Redesigning an antibody against a scallop galectin-3-binding protein A-like

The starting design was an antibody Fv, a heavy chain (HC) paired with a light chain (LC), modelled against galectin-3-binding protein A-like from Mizuhopecten yessoensis, or possibly one domain of it.

Target: MAPFPYLLLVFLIGLNTYTECSTTPSFTNDSVTTTSPFVVRLVNGATNISGRVEVFHDGQWGTVCDDSWDNYDAVVVCRMIGYSNATRVGSAYFGAGSGPIWMDNVGCDGSEQSLDECWFNGWGIENCAHSQDAGVICFAEDQGDFYQAILVSFAH

Starting design: VH: DVQLVESGGGLVQPGGSRKLSCSASGFTFSESPMHWVRQAPEKGLEWVAYIGDGDGKIYYADTVKGRFTISRDDPKNTLFLQMTSLRSEDTAMYYCVRQPVPSPNSLSYFWGQGTTLTVSS VL: DIVMTQATSSVPVTPGESVSISCRSSKSLLNSNGNAFLYWFLQRPGQSPQLLIYRVSIRASGVPDRFSGSGSGTAFTLTISRLEAEDVGVYYCMQKENKISTFGAGTKLELK

In silico complex, binder last:
């Protein structure tokens, strides 16, 4: 599995492969299944599973402000790209982006399937600078965390 | 097994001060945003304060703003609520609450057992 | 601050009935994608609150399917079909906005 290029396009590619579907006739609701998917990408990370979070909206890639950015928000992003655990970073840890700052005060509870399902101020409603661009570091689902907890809790 | 244990309640006179503590275990405390929620006798729940996981973000309900200070000591896994200028309407059971744990199968809030503050002359 | 109103403070109930509990917000809870961050909690006597429903209509894990949530905008309803005696307690709605939460005053269900 190619981590970076594949992960950046997984939702677009997944939606394309998802169109293989059902032979069951649906009514004229096929247009509903063609709504543009919400997509994210990770930019300027040291690996394909870390980087500045950028979101595509209104024909443009833009960034997410680190105001109220926490690990629950990061987990939603990382789950969108196939990873179950995350650490958030802020203050343009992965470099300042450019263009619009699309999301500010993102308030995920961690159960959302997509970042745009979380609470936030509204598209492009922000009081930030790109020196506040948010990022994530994703981790695989944790057999590792499970094993680490076991190792740390060895008995006396 | 997440545990949240509040302490520091008791009887305080109006205008007085009190600091509540919440001892946390069973999760990575430093990475968890935390809340205080209170419940007055025979009344409903009222959210009091939020503190982020080190991002510097702190929010208060309007009813306590300027009088209460939320803080955390991450090395000691402890959440605090410093209360000053206490009023009779601050009488309540105070709960330490962990923001929902991200889980593939469910959303859960974790609540402590509460500590009772009574503000009375 | 947003105000959450549960107009009914107490409802006497009988097991087997269906009952609905209403909650209204002082402003729309819809965000820019049409989601509303409206939650329902049950506090049974002597217990901490338990999450029942999140984001208007999604049942929390382990919550029986007799509980359902609905609504949009400013008006929300929790419905309990085939109520059981263990369902008594105080039901709170809560909204969440920018890390700030606001509870309704609660609706108590009690056996007749």
């Amino acid at each position: 599995m190619a981590p970076f290029p594949y992960l950046l396009l997984v939702f677009l590619i997944g939606l394309n492969t998802y169109t293989e579907c059902s032979t069951t006739p649906s009514f004229t609701n096929d247009s509903v299944t063609t709504t543009s998917p919400f997509v994210v990408r990770l930019v300027n990370g040291a690996t394909n599973i870390s980087g500045r979070v950028e979101v595509f909206h209104d024909g443009q890639w833009g960034t997410v402000c680190d105001d109220s950015w926490d690990n629950y928000d990061a987990v939603v992003v990382c789950r969108m790209i196939g990873y179950s655990n995350a650490t958030r970073v802020g203050s343009a840890y992965f470099g300042a982006g450019s263009g619009p700052i699309w999301m500010d005060n993102v308030g995920c509870d961690g159960s959302e399937q997509s970042l745009d399902e979380c609470w936030f101020n509204g598209w492009g409603i922000e009081n930030c600078a790109h020196s506040q661009d948010a990022g994530v570091i994703c981790f695989a689902e944790d057999q590792g965390d499970f094993y680490q907890a076991i190792l740390v809790s060895f008995a006396h | 097994d997440v545990q949240l244990v509040e302490s520091g309640g008791g009887l305080v006179q109006p205008g007085g001060s009190r600091k509540l503590s919440c001892s946390a275990s069973g999760f990575t405390f430093s990475e968890s945003p935390m809340h205080w929620v209170r419940q007055a006798p025979e009344k409903g729940l009222e959210w009091v304060a939020y503190i982020g996981d080190g991002d510097g973000k702190i929010y208060y309900a309007d009813t306590v703003k300027g009088r209460f200070t939320i803080s955390r000591d991450d090395p000691k896994n402890t959440l605090f609520l410093q209360m000053t200028s206490l009023r009779s309407e601050d009488t309540a059971m105070y709960y330490c609450v962990r923001q929902p744990v991200p889980s593939p199968n469910s959303l859960s809030y974790f609540w402590g057992q509460g500590t009772t503050l009574t503000v009375s002359s | 601050d947003i105000v959450m109103t549960q107009a009914t403070s107490s409802v006497p109930v009988t097991p087997g009935e269906s009952v609905s509990i209403s909650c209204r917000s002082s402003k729309s809870l819809l965000n820019s994608n049409g989601n509303a961050f409206l939650y329902w909690f049950l506090q049974r006597p002597g217990q901490s609150p338990q999450l029942l429903i999140y984001r208007v209509s999604i049942r929390a894990s382990g919550v029986p399917d007799r509980f359902s949530g609905s609504g949009s905008g400013t008006a929300f309803t929790l419905t309990i079909s085939r109520l059981e005696a263990e369902d008594v307690g105080v039901y709170y709605c809560m909204q969440k906005e920018n890390k700030i939460s606001t509870f309704g005053a609660g609706t108590k269900l009690e056996l007749k």

Numbering runs sequentially along each chain; binder residues are marked HC or LC, and unmarked residues are the target's. All structures and outcomes here came from computer prediction, not from experiment.

The Fv sat on a surface made mostly of acidic loops. The HC met Asp67, Ser68 and Arg88, and lay against helical Tyr72 with Pro33 and CDR-H3. The LC gathered around Trp119 and formed salt bridges to Asp70 and Asp109. This design was the first parent, meaning the best design so far, from which each mutant was made and against which it was judged.

LC S32G/K99Y was predicted to be neutral, so the parent stayed. In CDR-L1, LC Gly32 made a backbone hydrogen bond to Trp123, which the serine had only grazed. In CDR-L3, LC Tyr99 replaced the lysine's salt bridge to Asp70 with hydrogen bonds to Asp70 and the Ser68 backbone. The new bonds may have made up for the lost charge pair.

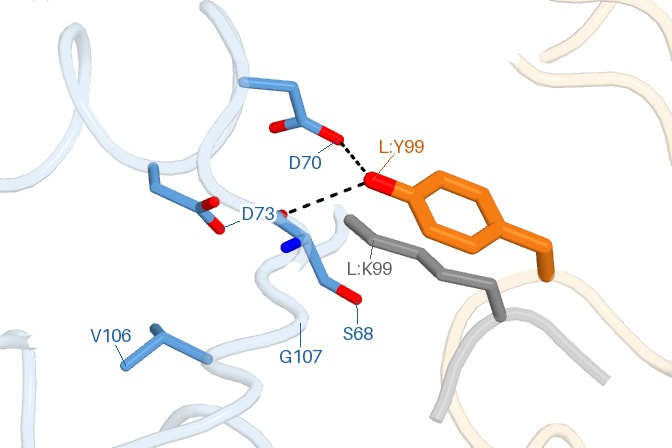
LC K99Y beside the target's Ser68, Asp70 and Asp73, with the old side chain in gray, the new one in orange and target residues in blue. The close-ups each come from a single predicted structure, whose polar contacts are dashed; the discussion ignores those that don't recur across predictions.

LC S32K alone underperformed in silico and was dropped. The lysine reached far enough to pack on Trp123, but found no acidic partner, and the salt bridge from LC Arg55 to Asp109 disappeared. A little packing at the rim was perhaps poor compensation for that.

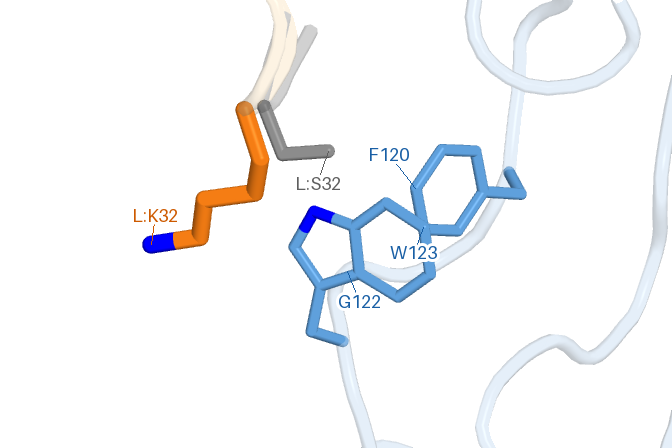
LC S32K with Phe120, Gly122 and Trp123.

LC N98T left predicted binding about the same and was not kept. Like the asparagine, this CDR-L3 threonine packed on Trp119, and it added a hydrogen bond to the backbone of the target's Asn105. One small polar side chain apparently served as well as the other.

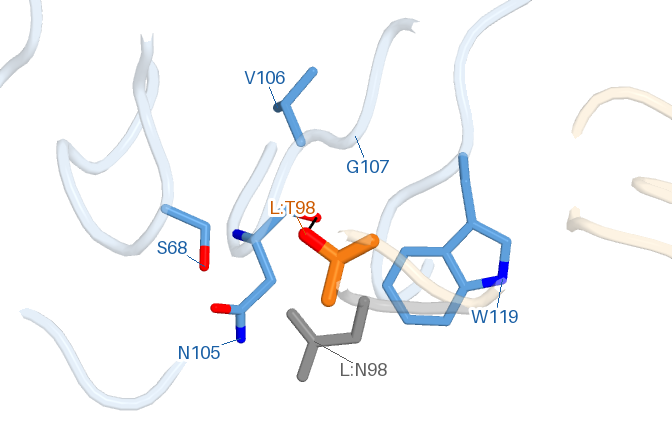
LC N98T near the target's Ser68, Asn105 and Trp119.

Next door, LC E97I was also predicted to be neutral, and the parent stood. Glutamate and isoleucine both packed on Trp119, while hydrogen bonds from CDR-L1 shifted around Asp116 and Glu117. This suggested that the position supplied contact surface and did not need its charge.

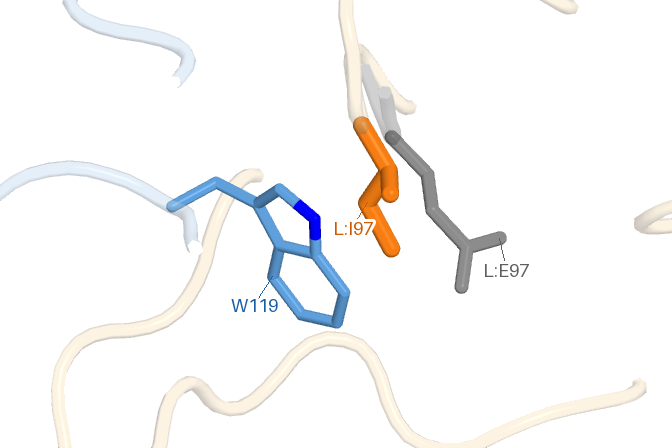
LC E97I and Trp119.

HC P33Y with LC N31W brought neither a predicted gain nor a loss, and both were set aside. In CDR-H1, HC Tyr33 kept the proline's packing on Tyr72, added packing on Asp70, and hydrogen-bonded to Arg88 and the Asn71 backbone. LC Trp31 spread the asparagine's contact with Trp119 onto Phe120 and Asn121. HC Gln99 lost its backbone hydrogen bond to Tyr72, however, and the broader contact yielded no net advantage.

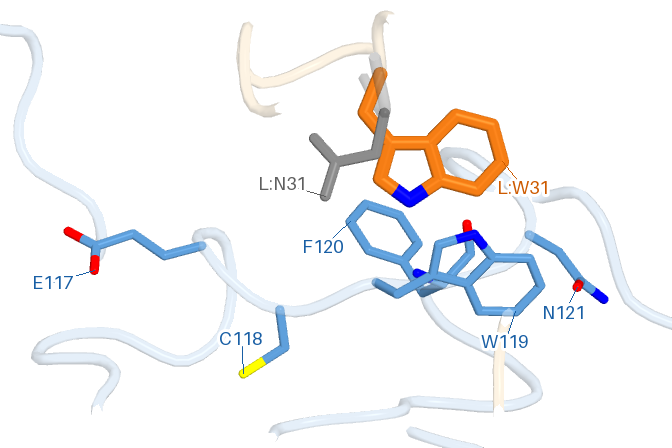
LC N31W with Trp119, Phe120 and Asn121.

LC R55Y/E97L produced a large predicted loss and was discarded. The mutant could not be placed reliably on the target, so there were no new contacts to read. In the parent, LC Arg55 of CDR-L2 had formed a salt bridge to Asp109, hydrogen-bonded to Ser111 and packed on Glu112. Since isoleucine had been tolerated at LC 97, removing the positive charge from this acidic patch was the likelier cause, though it was not tested alone.

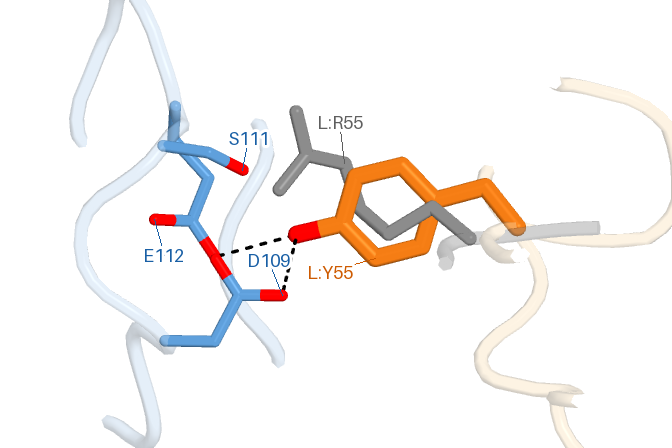
LC R55Y with Asp109, Ser111 and Glu112.

HC K57D with LC N31H outperformed the parent in silico and replaced it. In CDR-H2, HC Asp57 gave up the lysine's salt bridge to Asp67, instead packing on Ser68 and hydrogen-bonding to its backbone. LC His31 packed on both Trp119 and Phe120 and hydrogen-bonded to the Phe120 backbone, a job suited to a compact, polar ring. HC Tyr50 also gained a hydrogen bond to Asp70, and HC Asp53 one to the Asn71 backbone. The credit belonged to the pair, since neither change was tried separately.

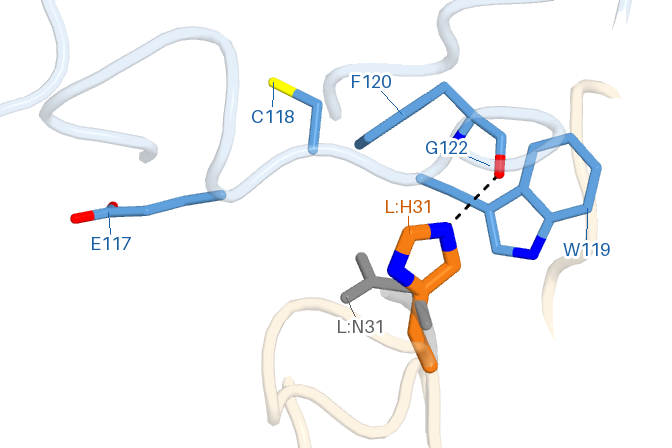
LC N31H with Trp119 and Phe120.

HC Y50F with LC F37Y was a poorer predicted binder than this new parent and went no further. One change removed a hydroxyl and the other added one. HC Phe50 lost the bond to Asp70 and made no lasting contact, while HC Asp53 let go of Asn71. In CDR-L1, LC Tyr37 still packed on Cys118 and Trp119 and added hydrogen bonds to the backbone from Glu117 to Trp119. The HC losses may have outweighed those additions.

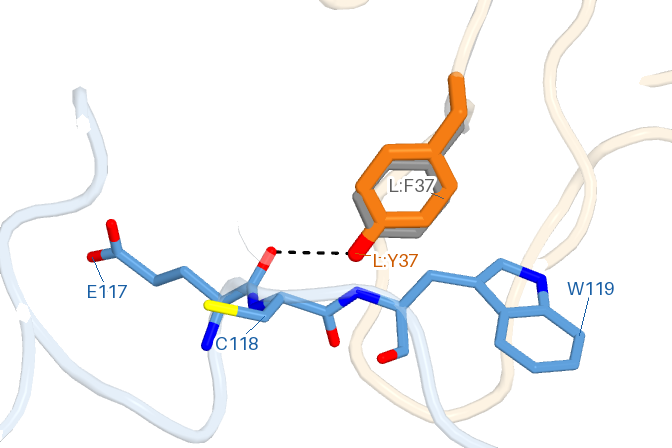
LC F37Y with Glu117, Cys118 and Trp119.

LC N98P was predicted to be deleterious, and the parent was retained. By now LC Asn98 hydrogen-bonded to Ser68 and packed on the target's Asn105 and Trp119; proline kept only the Trp119 contact. HC Pro33 and HC Tyr50 also lost touch with Asp70. Proline restricts the backbone and lacks an amide hydrogen, so it may have disturbed the seating of the loop.

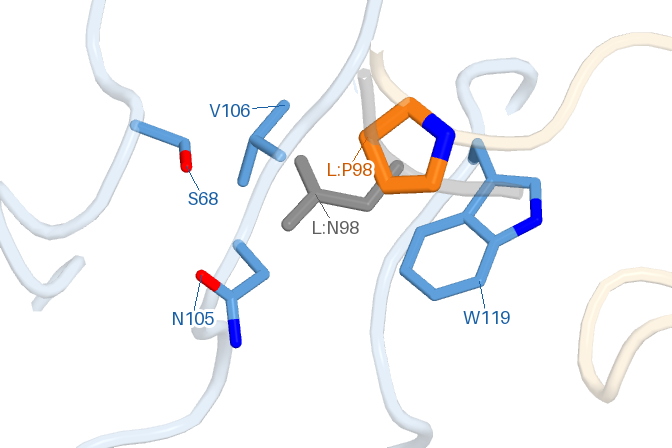
LC N98P near the target's Ser68, Asn105 and Trp119.

HC E31S with LC R55F underperformed by a wide margin in silico and was rejected. HC 31 in CDR-H1 only brushed the target with either side chain. LC Phe55 still packed on Glu112, but could make neither the arginine's hydrogen bond to Ser111 nor its salt bridge, which in this parent went to Glu117. Both mutants with an aromatic ring at LC 55 had thus suffered large predicted losses, pointing to the arginine, although each carried a second change.

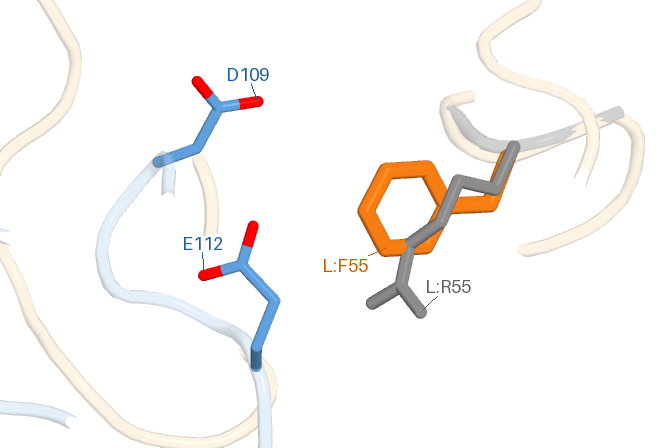
LC R55F with Asp109 and Glu112, the old binder laid onto the new pose.

HC D57T with LC F37K gave a predicted loss, leaving the parent in place. HC Thr57 hardly reached Ser68 and lacked the aspartate's bond to its backbone. LC Lys37 gained a salt bridge to Glu112 and stayed on Cys118, but gave up the phenylalanine's packing on Glu117 and Trp119. The bond from HC Tyr50 to Asp70 went too. A new charge pair apparently could not cover these losses.

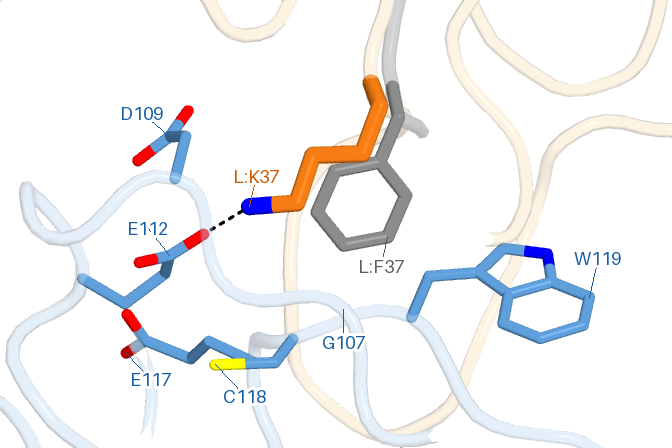
LC F37K with Glu112, Cys118 and Trp119, the old binder laid onto the new pose.

HC G52S was predicted to be beneficial and became the parent. The glycine in CDR-H2 had made no steady contact, and the serine only skimmed Trp69, Asp70 and Arg88. Elsewhere, HC Asn105 gained a backbone-to-backbone hydrogen bond with Ser111, while LC Arg55 lost its bridge to Glu117. These contacts did not clearly explain the result; serine, being less flexible than glycine, may have steadied the loop.

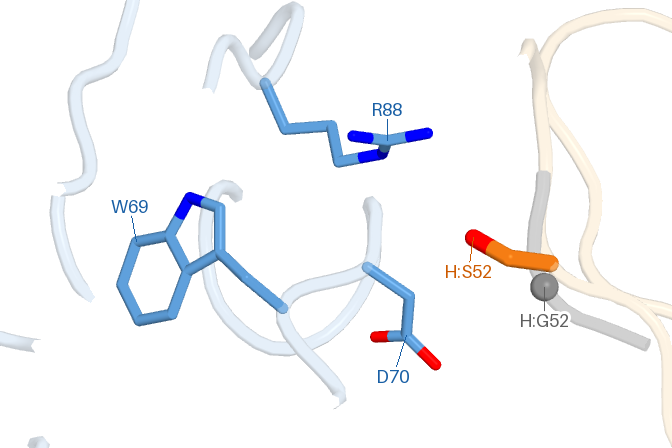
HC G52S with Trp69, Asp70 and Arg88.

HC Q99N/P100S, in CDR-H3, was a better predicted binder again and was carried forward. HC Asn99 kept the glutamine's packing and backbone hydrogen bond on Tyr72, as well as its bond to the Asp109 backbone. HC Ser100 lost even the proline's faint contact with Tyr72. The differences lay nearby: HC Val101 moved from Tyr72 onto Gly110 and Ser111, and LC Arg55 regained Glu117. Shortening one side chain and removing a proline may together have let the loop settle more favorably.

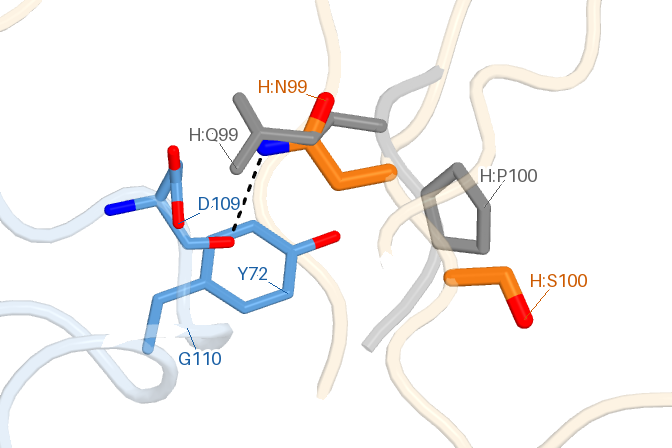
HC Q99N/P100S with Tyr72, Asp109 and Gly110.

HC L107H with LC K96H was predicted to be deleterious and was not adopted. In CDR-H3, the leucine had packed on Asp109, whereas HC His107 lay on Ser111. LC 96 in CDR-L3 stayed marginal, its light contact moving from Asp109 to Gly107. Both positions therefore withdrew from Asp109, and HC Asp53 lost its salt bridge and backbone hydrogen bond to Arg88. Either loss could have contributed.

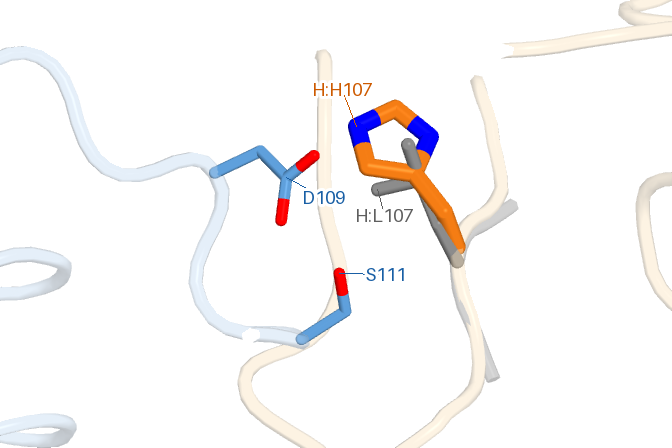
HC L107H with Asp109 and Ser111.

LC N98G performed about as well as the parent in silico, so the parent stayed. Glycine lost the hydrogen bond to Ser68 and only grazed the target's Asn105, Gly107 and Trp119, while LC Lys96 and LC Lys99 picked up contacts with Gly107. With threonine and glycine both tolerated, proline's predicted loss more plausibly came from backbone constraint than from the missing asparagine side chain.

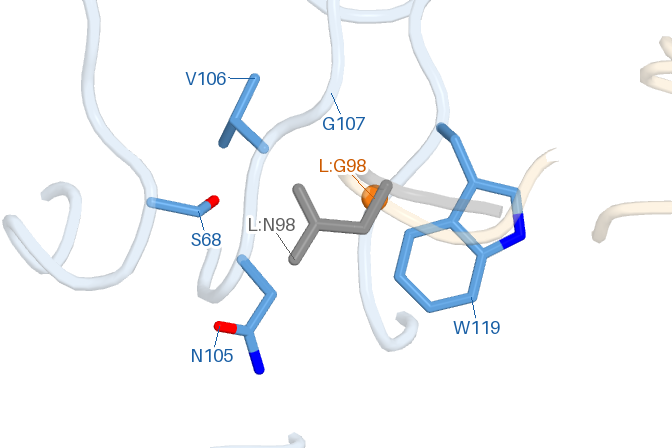
LC N98G near the target's Ser68, Asn105, Gly107 and Trp119.

The best design overall carried HC G52S/K57D/Q99N/P100S and LC N31H. It was a far better predicted binder than the start, and its interface was modelled with confidence.

Final design: VH: DVQLVESGGGLVQPGGSRKLSCSASGFTFSESPMHWVRQAPEKGLEWVAYISDGDGDIYYADTVKGRFTISRDDPKNTLFLQMTSLRSEDTAMYYCVRNSVPSPNSLSYFWGQGTTLTVSS VL: DIVMTQATSSVPVTPGESVSISCRSSKSLLHSNGNAFLYWFLQRPGQSPQLLIYRVSIRASGVPDRFSGSGSGTAFTLTISRLEAEDVGVYYCMQKENKISTFGAGTKLELK

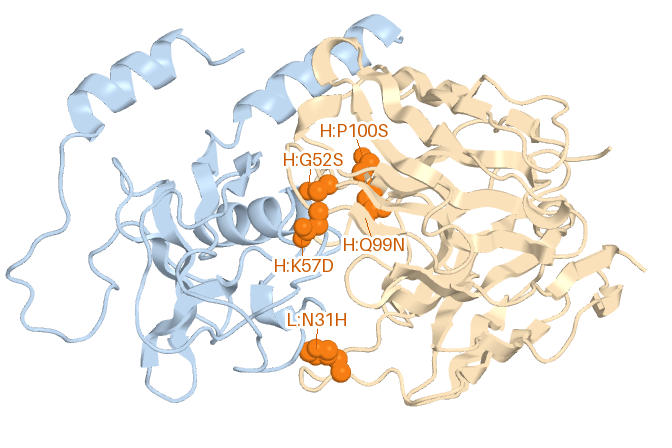
The whole final complex, with the target in pale blue, the binder in pale orange and the side chains that differ from the start as orange spheres.

For this target, the predictions favored a positive, hydrogen-bonding arginine at LC 55, facing Ser111, Glu112 and Glu117. Around Trp119 they favored rings, with phenylalanine at LC 37 and histidine at LC 31, the latter also reaching Phe120. Asp109 was held by the hydroxyl of LC Tyr39 and the packing of HC Leu107. Across the site, the favored arrangement put the HC Tyr50 hydroxyl on Asp70, HC Asp53 on Arg88, HC Asp57 on the Ser68 backbone, and HC Pro33 and HC Asn99 on Tyr72, with serines at HC 52 and HC 100 possibly shaping the loops. Many of these preferences rested on paired changes or on contacts alone.

LC 97 and LC 98 were more forgiving. The predictions argued against proline at LC 98, lysine at LC 32 and, most strongly though never in isolation, an aromatic ring at LC 55. Nor did they reward bulk or positive charge indiscriminately: on this acidic surface, the favored changes introduced compact, polar side chains.